The target is a DUF6455 domain-containing protein from an unclassified Mesorhizobium.

Target sequence: MTFLDYLISVDARTALMGRMMQKLGVDRQLKVIADHAAVTNRAVDRCRSCGHQDECSTWLDQHLQADDPPDYCRNRDLIARLQHAAGRQ

Starting minibinder sequence: SKEDEELIEEIIELLEEIIREVEGAFSKALLEFVKHLKENGASALKEALRGLEVVYGHITKHAENYPPKFAEKVKELIEKVKKRLNQ

A model of the two together, with the target as the first chain:
């Protein structure tokens, strides 16, 4: 059903985005910024529009740790800003 | 039936409570769930069960974003609907 497909899609892409943020060390920083709900919404929407979901999932499985997301990740700029805010420089 | 309609209303009320109290990426999807239940009523009870199971999974995976009461309430509704559908 349309609503059920939408629920499943949002749930899966939220999980995928969360895995990426955690692997790049910014999951905690994302939760403490003032607009975290809106920022998270936009980040998930970027993941839902991304055509690289299988490639992204594989990349996450293959990398135990990473400093940078894959080049295709539409959340690259957000991740970089969160890493800077967390003092990773 | 009246019992089925009452369950649908109970589900709608819980989903609306979650939408009001928790802002997140999932809220737009919950609004579509609520819309579907309001449009279809008791006939959507089976679909509602499947939707609640997805909601439960999401809330438990992201427990830090949701008051614990919501996972508990969703679980209770899942069990109520399962019992009703097995009658």
């Amino acid at each position: 059903m349309t609503f059920l497909d939408y629920l499943i899609s949002v749930d899966a892409r939220t999980a995928l985005m969360g895995r990426m943020m955690q692997k790049l060390g910014v999951d905690r920083q994302l939760k403490v910024i003032a607009d975290h709900a809106a920022v998270t919404n936009r980040a998930v929407d970027r993941c839902r529009s991304c055509g690289h979901q299988d490639e992204c999932s594989t990349w996450l499985d293959q990398h135990l740790q990473a400093d940078d997301p894959p080049d295709y990740c539409r959340n690259r700029d957000l991740i970089a800003r969160l890493q800077h805010a967390a003092g990773r420089q | 039936s009246k019992e089925d309609e009452e369950l649908i209303e109970e589900i709608i009320e819980l989903l609306e409570e979650i939408i009001r109290e928790v802002e997140g990426a999932f809220s737009k999807a919950l609004l579509e769930f609520v819309k579907h239940l309001k449009e279809n009523g008791a006939s959507a009870l089976k679909e509602a069960l499947r939707g609640l199971e997805v909601v439960y999974g999401h809330i438990t995976k992201h427990a830090e974003n949701y008051p614990p009461k919501f996972a508990e309430k969703v679980k209770e509704l899942i069990e109520k609907v399962k019992k009703r559908l097995n009658q």

All structures and effects described here are computed predictions, and none has been verified by measurement.

## Mutant 1: Ala29Leu

With Ala29Leu, predicted binding is much weaker than for the starting design. Ala29, in the binder's second helix, rests against Leu7 and Val10 of the target, whereas the leucine version cannot be placed on the target with confidence. Leucine suits such greasy neighbors chemically, so the likely problem is size: where two helices pack closely, there may be room for little more than a methyl group.

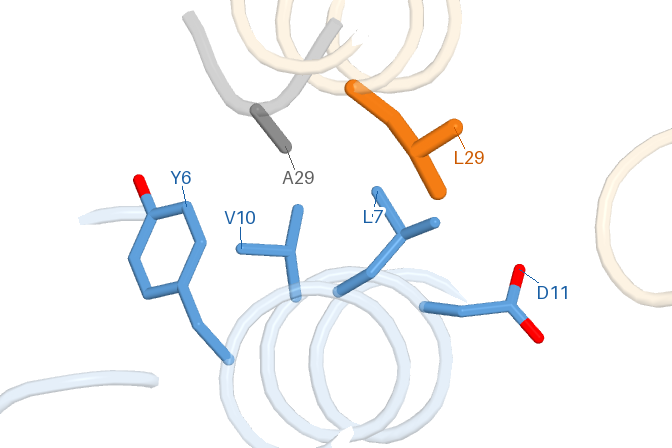
Ala29Leu near target Tyr6, Leu7, Val10 and Asp11, with the old side chain in gray, the new one in orange and the target's residues in blue. Throughout, dashed lines are the polar contacts of just the one model drawn; the text goes by what most predictions agree on, which may be fewer bonds.

## Mutant 2: Gly24Gln/Ala25Tyr

Gly24Gln/Ala25Tyr is predicted to bind far more weakly. Both positions lie in the binder loop before helix 2, where their backbone hydrogen-bonds to target Asn41, and Ala25 also packs against target Asn41 and Val44. The mutant has no reliable bound arrangement. Losing glycine's flexibility or adding a bulky ring could each disturb the loop, and the two effects cannot be separated here.

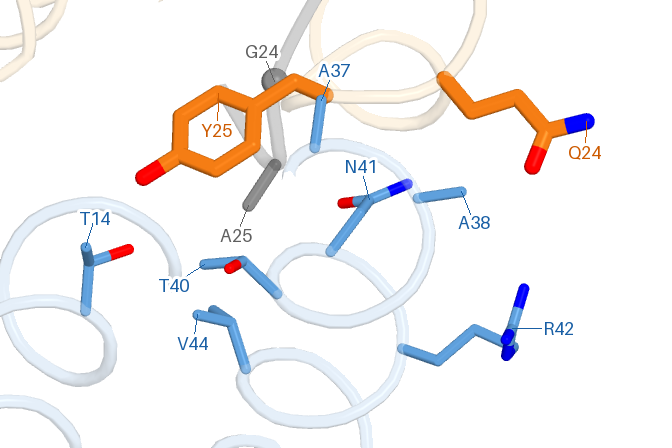
Gly24Gln/Ala25Tyr, with target residues including Ala37, Asn41 and Val44.

## Mutant 3: Ala25Ser/His58Glu

Ala25Ser/His58Glu is expected to hurt badly. His58, in binder helix 3, hydrogen-bonds to target Asp11 and packs against both it and Thr14. Glutamate would bring a negative charge up to that aspartate, while serine would put a hydroxyl beside the target's nonpolar Val44. Charge repulsion is a plausible cause, but the model finds no convincing complex and either replacement could contribute.

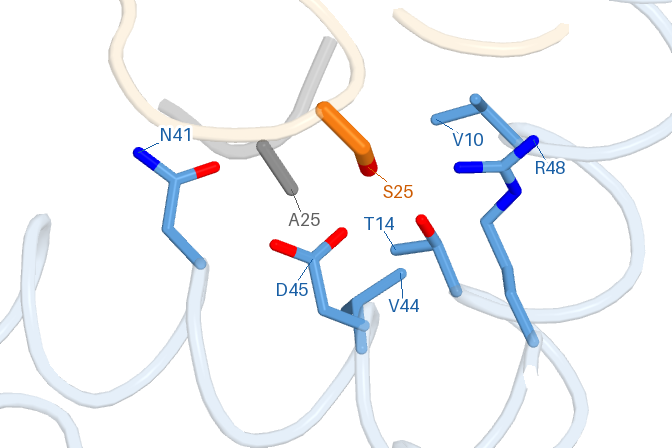
Ala25Ser laid onto the earlier design's pose, near target Val10, Asn41 and Val44.

## Mutant 4: Ala25Met

Predicted affinity decreases with Ala25Met. Like alanine, methionine keeps the backbone hydrogen bond to target Asn41 and packs against Asn41 and Val44, so the contacts do not explain the loss. One possibility is that a long, flexible side chain gives up freedom of movement without reaching any new partner. The starting design remains the best design so far.

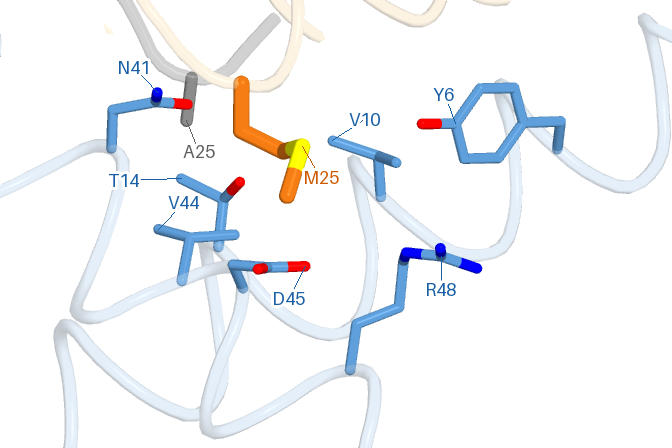
Ala25Met among target residues including Val10, Asn41, Val44 and Asp45.

## Mutant 5: Phe26Tyr/Phe33Tyr

By the model, Phe26Tyr/Phe33Tyr is much less likely to bind. These helix 2 phenylalanines cover a hydrophobic strip on the target, Phe26 against Leu7 and Val10, and Phe33 against Phe3 and Leu7. With tyrosines, the binder's placement becomes uncertain. Each ring gains only a hydroxyl, but burying that group without a hydrogen-bond partner is costly, which may be the trouble at either site.

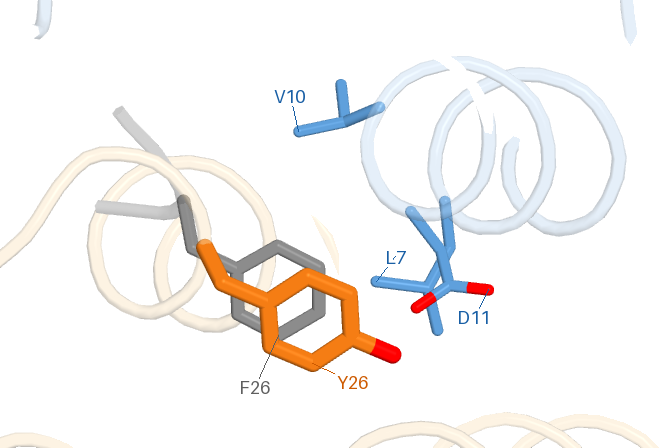
Phe26Tyr beside target Leu7, Val10 and Asp11.

## Mutant 6: Leu30His

Leu30His makes predicted binding far weaker. Leu30, in binder helix 2, only grazes target Leu7, so the loss of a well-defined complex is hard to explain from direct contact alone. The leucine may help hold the binder's own helices together, a job for which a polar imidazole ring is poorly suited.

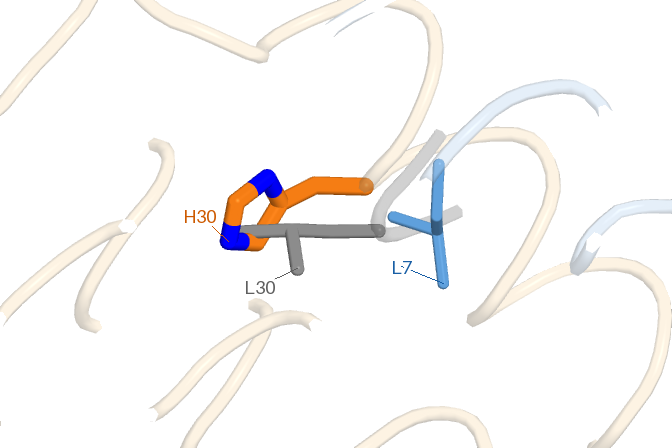
Leu30His next to target Leu7.

## Mutant 7: Gly24Leu/Ala29Asn

For Gly24Leu/Ala29Asn, predicted affinity falls sharply. The binder originally uses the Gly24 backbone to hydrogen-bond to target Asn41 and the Ala29 methyl to pack on target Leu7 and Val10; the mutant has no trustworthy pose. Asparagine is larger and more polar than alanine, consistent with crowding at position 29, though leucine in the loop could also be responsible.

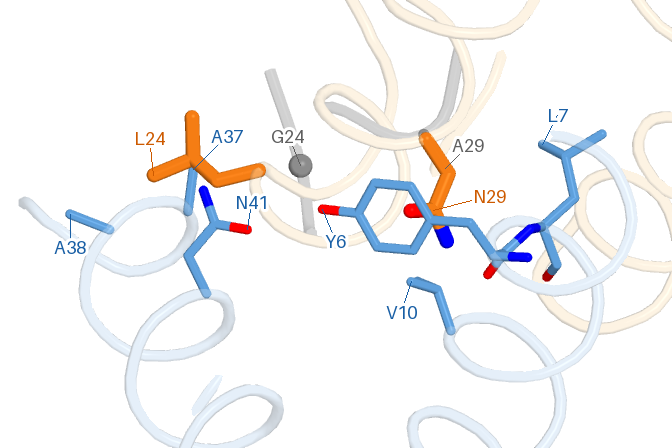
Gly24Leu/Ala29Asn laid onto the earlier design's pose, near target Leu7, Val10 and Asn41.

## Mutant 8: His36Trp

His36Trp leaves predicted binding about the same. Histidine at this helix 2 position packs against target Phe3, and so does tryptophan. The larger ring finds no additional partner, suggesting an edge position where extra bulk fits but earns little. The replacement is not kept.

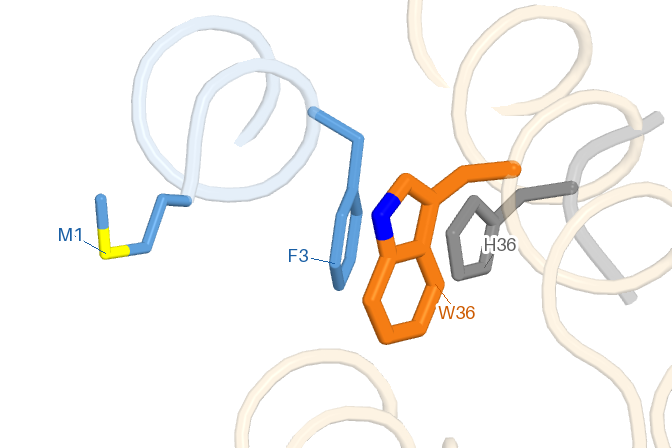
His36Trp near target Met1 and Phe3.

## Mutant 9: Phe26Leu/Lys61Arg

Phe26Leu/Lys61Arg is predicted to bind more tightly, and it becomes the best design so far. Where Phe26 packed on target Leu7 and Val10, the smaller leucine only brushes them. In helix 3, Arg61 keeps the salt bridge that lysine made with target Asp11, using a broad guanidinium group well suited to a carboxylate.

Other contacts shift too. Binder Glu23 gains a salt bridge with target Arg42, binder Ala25 reaches target Val10, and binder Val55 meets target Leu7, while Ala25 loses its backbone hydrogen bond to target Asn41. The binder may be settling into a better fit, but neither replacement can be credited alone.

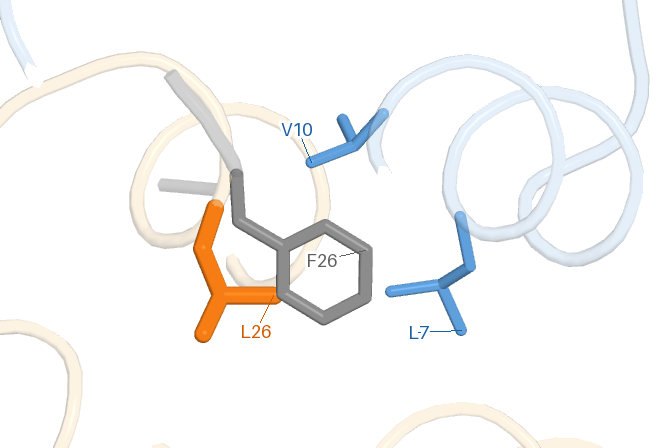
Phe26Leu near target Leu7 and Val10, with the earlier binder laid onto the mutant's pose.

## Mutant 10: Arg50Phe/Asn65Phe

Arg50Phe/Asn65Phe is expected to hurt relative to the best design so far. In binder helix 3, Phe50 packs on target Leu4 just as arginine did. In the loop after that helix, Asn65 lay against target Ala37 and Thr40, whereas Phe65 meets target His36 and Thr40. These contacts give no clear reason for the decline, but they show that adding hydrophobic rings need not improve an interface.

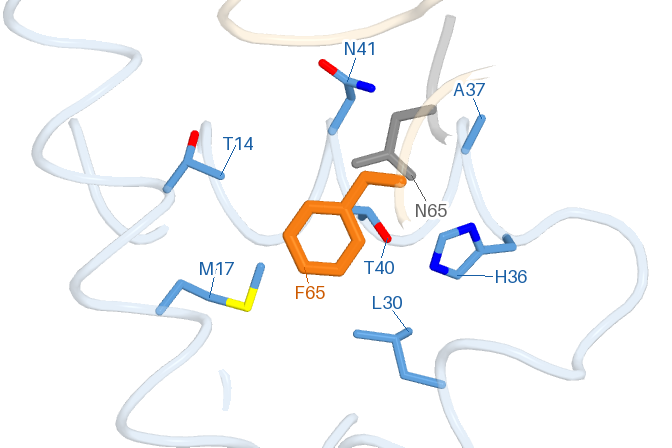
Asn65Phe with target residues including His36, Ala37 and Thr40.

## Mutant 11: Ala25Arg

Predicted binding is far weaker with Ala25Arg. The binder's Ala25 now sits against target Val10 and Asp45, so arginine might seem well placed for a salt bridge. However, the model cannot settle on a complex. Together with the methionine result, this suggests that the site accommodates long side chains poorly, even with an opposite charge nearby.

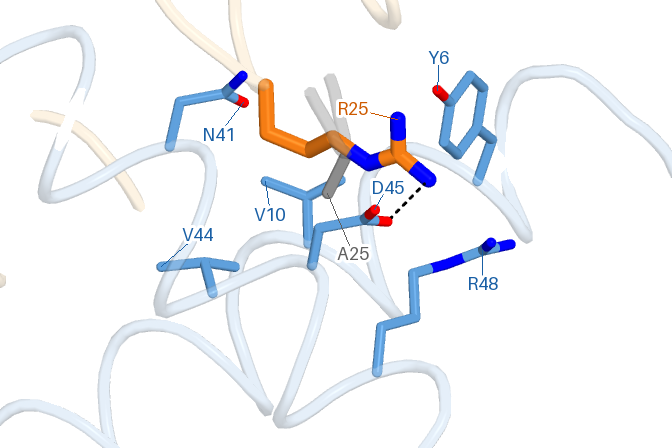
Ala25Arg near target Val10, Val44, Asp45 and Arg48.

## Mutant 12: Ala25Pro

Predicted affinity increases with Ala25Pro, which is carried forward in the best design so far. Proline packs on target Val44 in place of alanine's contacts with Val10 and Asp45. Binder Leu26 now packs on target Val10 and binder Lys28 on target Tyr6, while the salt bridge from binder Glu23 to target Arg42 and the contact from binder Asn65 to target Thr40 disappear.

Proline is compact and nonpolar, and its ring restricts the backbone. It probably steadies the entry into helix 2 without the reach of methionine or arginine.

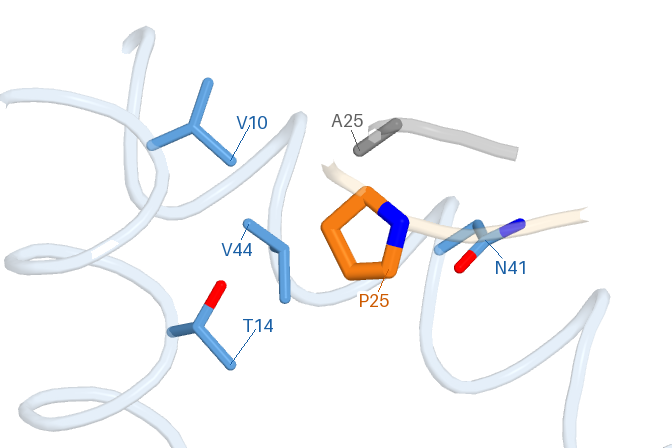
Ala25Pro near target Val10, Asn41 and Val44, with the earlier binder laid onto the mutant's pose.

## Mutant 13: Gly24Ser/Val55Asp

The model rates Gly24Ser/Val55Asp as much less likely to bind. By now the binder's Gly24 makes only a glancing contact with target Asn41, while Val55 in helix 3 packs on target Leu7. No dependable pose emerges for the mutant. Burying aspartate's charge against leucine would be costly, although the loss of the loop glycine may matter as well.

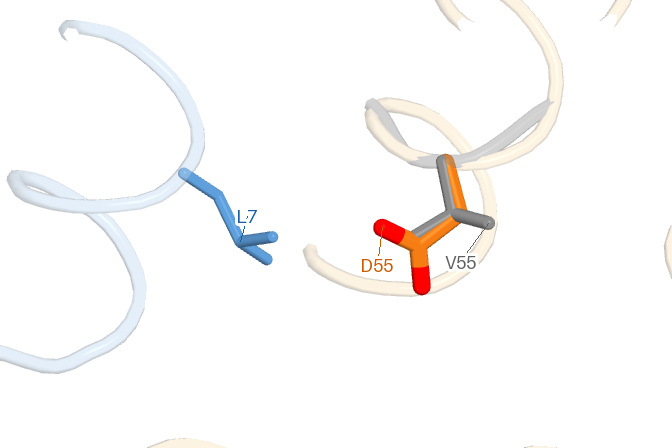
Val55Asp laid onto the earlier design's pose, beside target Leu7.

## Mutant 14: Glu23Asp/Phe33Met

With Glu23Asp/Phe33Met, predicted binding is stronger, and both replacements join the best design so far. The binder's loop residue Glu23 only skimmed target Ala37, Ala38 and Asn41, but the shorter aspartate hydrogen-bonds to Asn41. In helix 2, Met33 keeps phenylalanine's contact with target Phe3 and gives up the one with Leu7. The gain could come from the new hydrogen bond, from methionine's adaptable nonpolar shape, or from both.

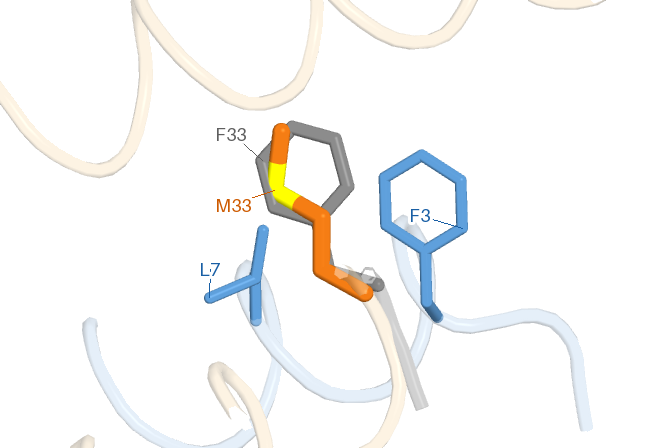
Phe33Met beside target Phe3 and Leu7.

## Mutant 15: Asp23Ile/Val54Met

Asp23Ile/Val54Met is predicted to bind much more weakly. Isoleucine cannot hydrogen-bond through its side chain, although its backbone bonds to target Asn41. In helix 3, Met54 retains valine's contacts with target Leu7 and Ile8 and also reaches Leu4.

Elsewhere, binder Pro25 gains contact with target Val10 and Asn41, and binder Glu32 with target Phe3, while binder Leu26 leaves target Val10 and binder Glu47 leaves target Phe3. Losing the aspartate or wedging in a longer side chain may spoil the fit, though the contacts do not settle which.

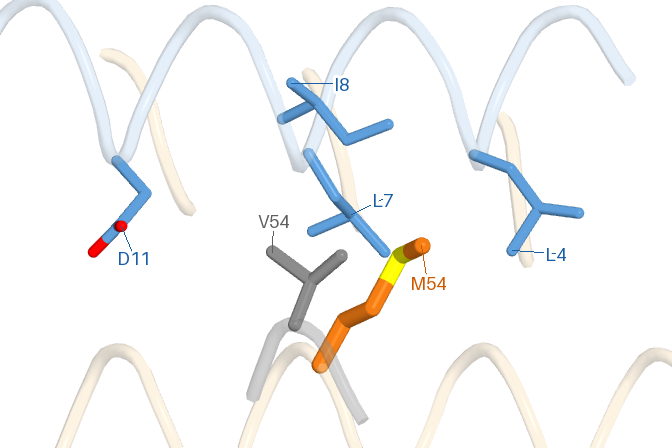
Val54Met among target Leu4, Leu7, Ile8 and Asp11.

## Mutant 16: Ala29Asp

Ala29Asp causes a large drop in predicted affinity. The binder's Ala29 now packs against target Tyr6 and Leu7, and aspartate there leaves the bound arrangement unresolved. Leucine, asparagine (in a pair) and aspartate all fare badly despite their different chemistry, which points to limited space. Burying a charge probably adds to the cost here.

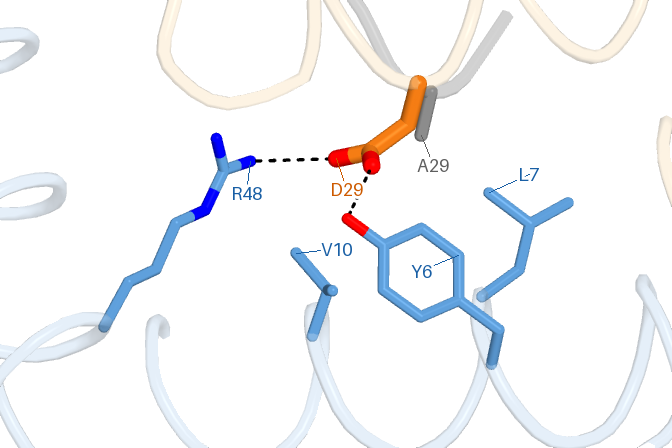
Ala29Asp near target Tyr6, Leu7, Val10 and Arg48.

## Mutant 17: His36Asn

Predicted affinity is essentially unchanged by His36Asn, and the binder keeps its histidine. Asparagine packs on target Phe3, as histidine does. Since a small amide and the earlier tryptophan both make little difference, this contact seems to depend little on side-chain size or aromatic character.

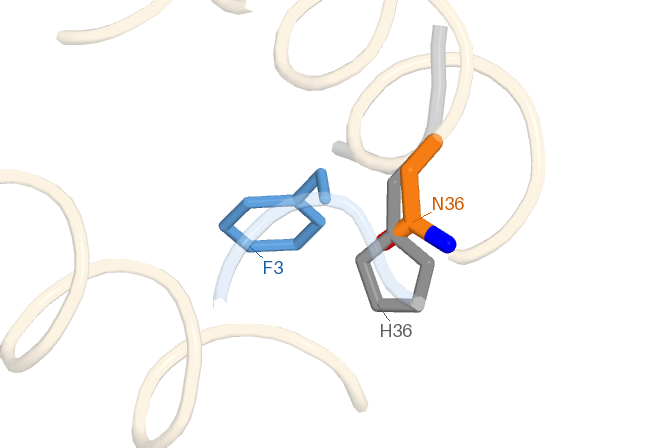
His36Asn beside target Phe3.

## Mutant 18: Lys28Arg/Glu32Leu

Lys28Arg/Glu32Leu gives weaker predicted binding and is not carried forward. In binder helix 2, Lys28 both packs on target Tyr6 and forms a salt bridge with target Asp45; arginine keeps only the salt bridge. Leu32 packs on target Tyr6 as glutamate did. The lost packing at position 28 may matter, or leucine may suit a partly exposed site less well than glutamate.

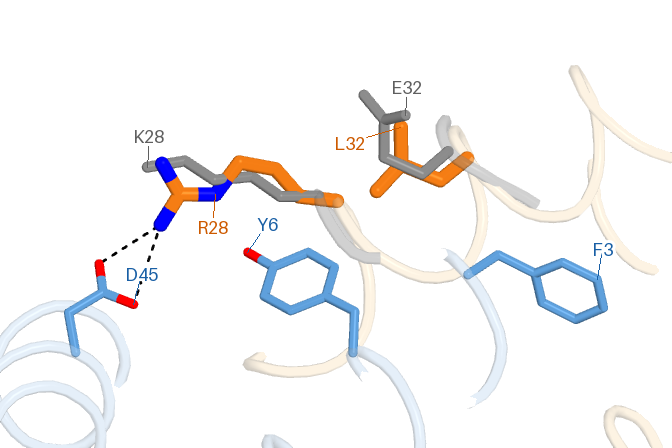
Lys28Arg/Glu32Leu near target Phe3, Tyr6 and Asp45.

## The resulting design

The best design overall is mutant 14, which differs from the start by Glu23Asp/Ala25Pro/Phe26Leu/Phe33Met/Lys61Arg. It is predicted to bind far more tightly than the starting design, and its interface is modelled with confidence.

Final sequence: SKEDEELIEEIIELLEEIIREVDGPLSKALLEMVKHLKENGASALKEALRGLEVVYGHITRHAENYPPKFAEKVKELIEKVKKRLNQ

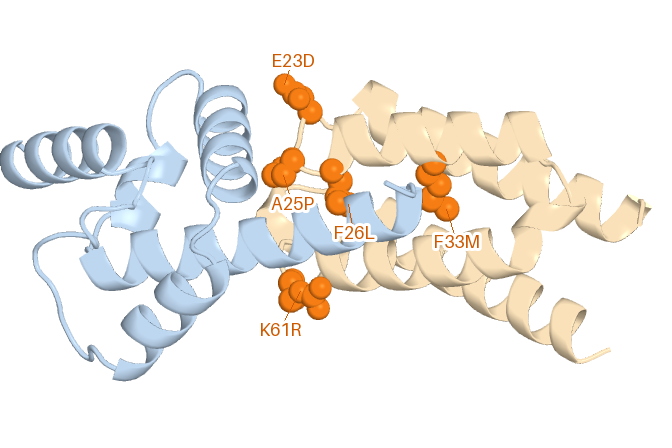
The whole final complex, with the target in pale blue, the binder in pale orange and the side chains that differ from the start as orange spheres.

## What this target wants from a binder

The predictions favor close, mostly nonpolar packing on the target's Phe3, Leu4, Tyr6, Leu7, Ile8 and Val10. Binder helix 2 supplies Leu26, Ala29 and Met33, and helix 3 supplies Val54 and Val55. The clearest single-position preferences are a very small side chain at binder position 29, leucine over histidine at 30, and a compact proline at 25, against target Val44. Binder position 36 is tolerant.

Around this patch, the favored design matches the target's polar groups. Binder His58 hydrogen-bonds to target Asp11 and Arg61 forms a salt bridge with it, while binder His58 and His62 pack on target Thr14. Binder Asp23 hydrogen-bonds to target Asn41, binder Lys28 pairs with target Asp45 while lying on Tyr6, and binder Glu64 pairs with target Lys31.

The predictions argue against long side chains at binder position 25 and added bulk at 29. With less certainty, because these replacements come in pairs, they also disfavor replacing the binder's Gly24, placing hydroxyls or charges against the hydrophobic patch, and setting an acidic side chain opposite target Asp11.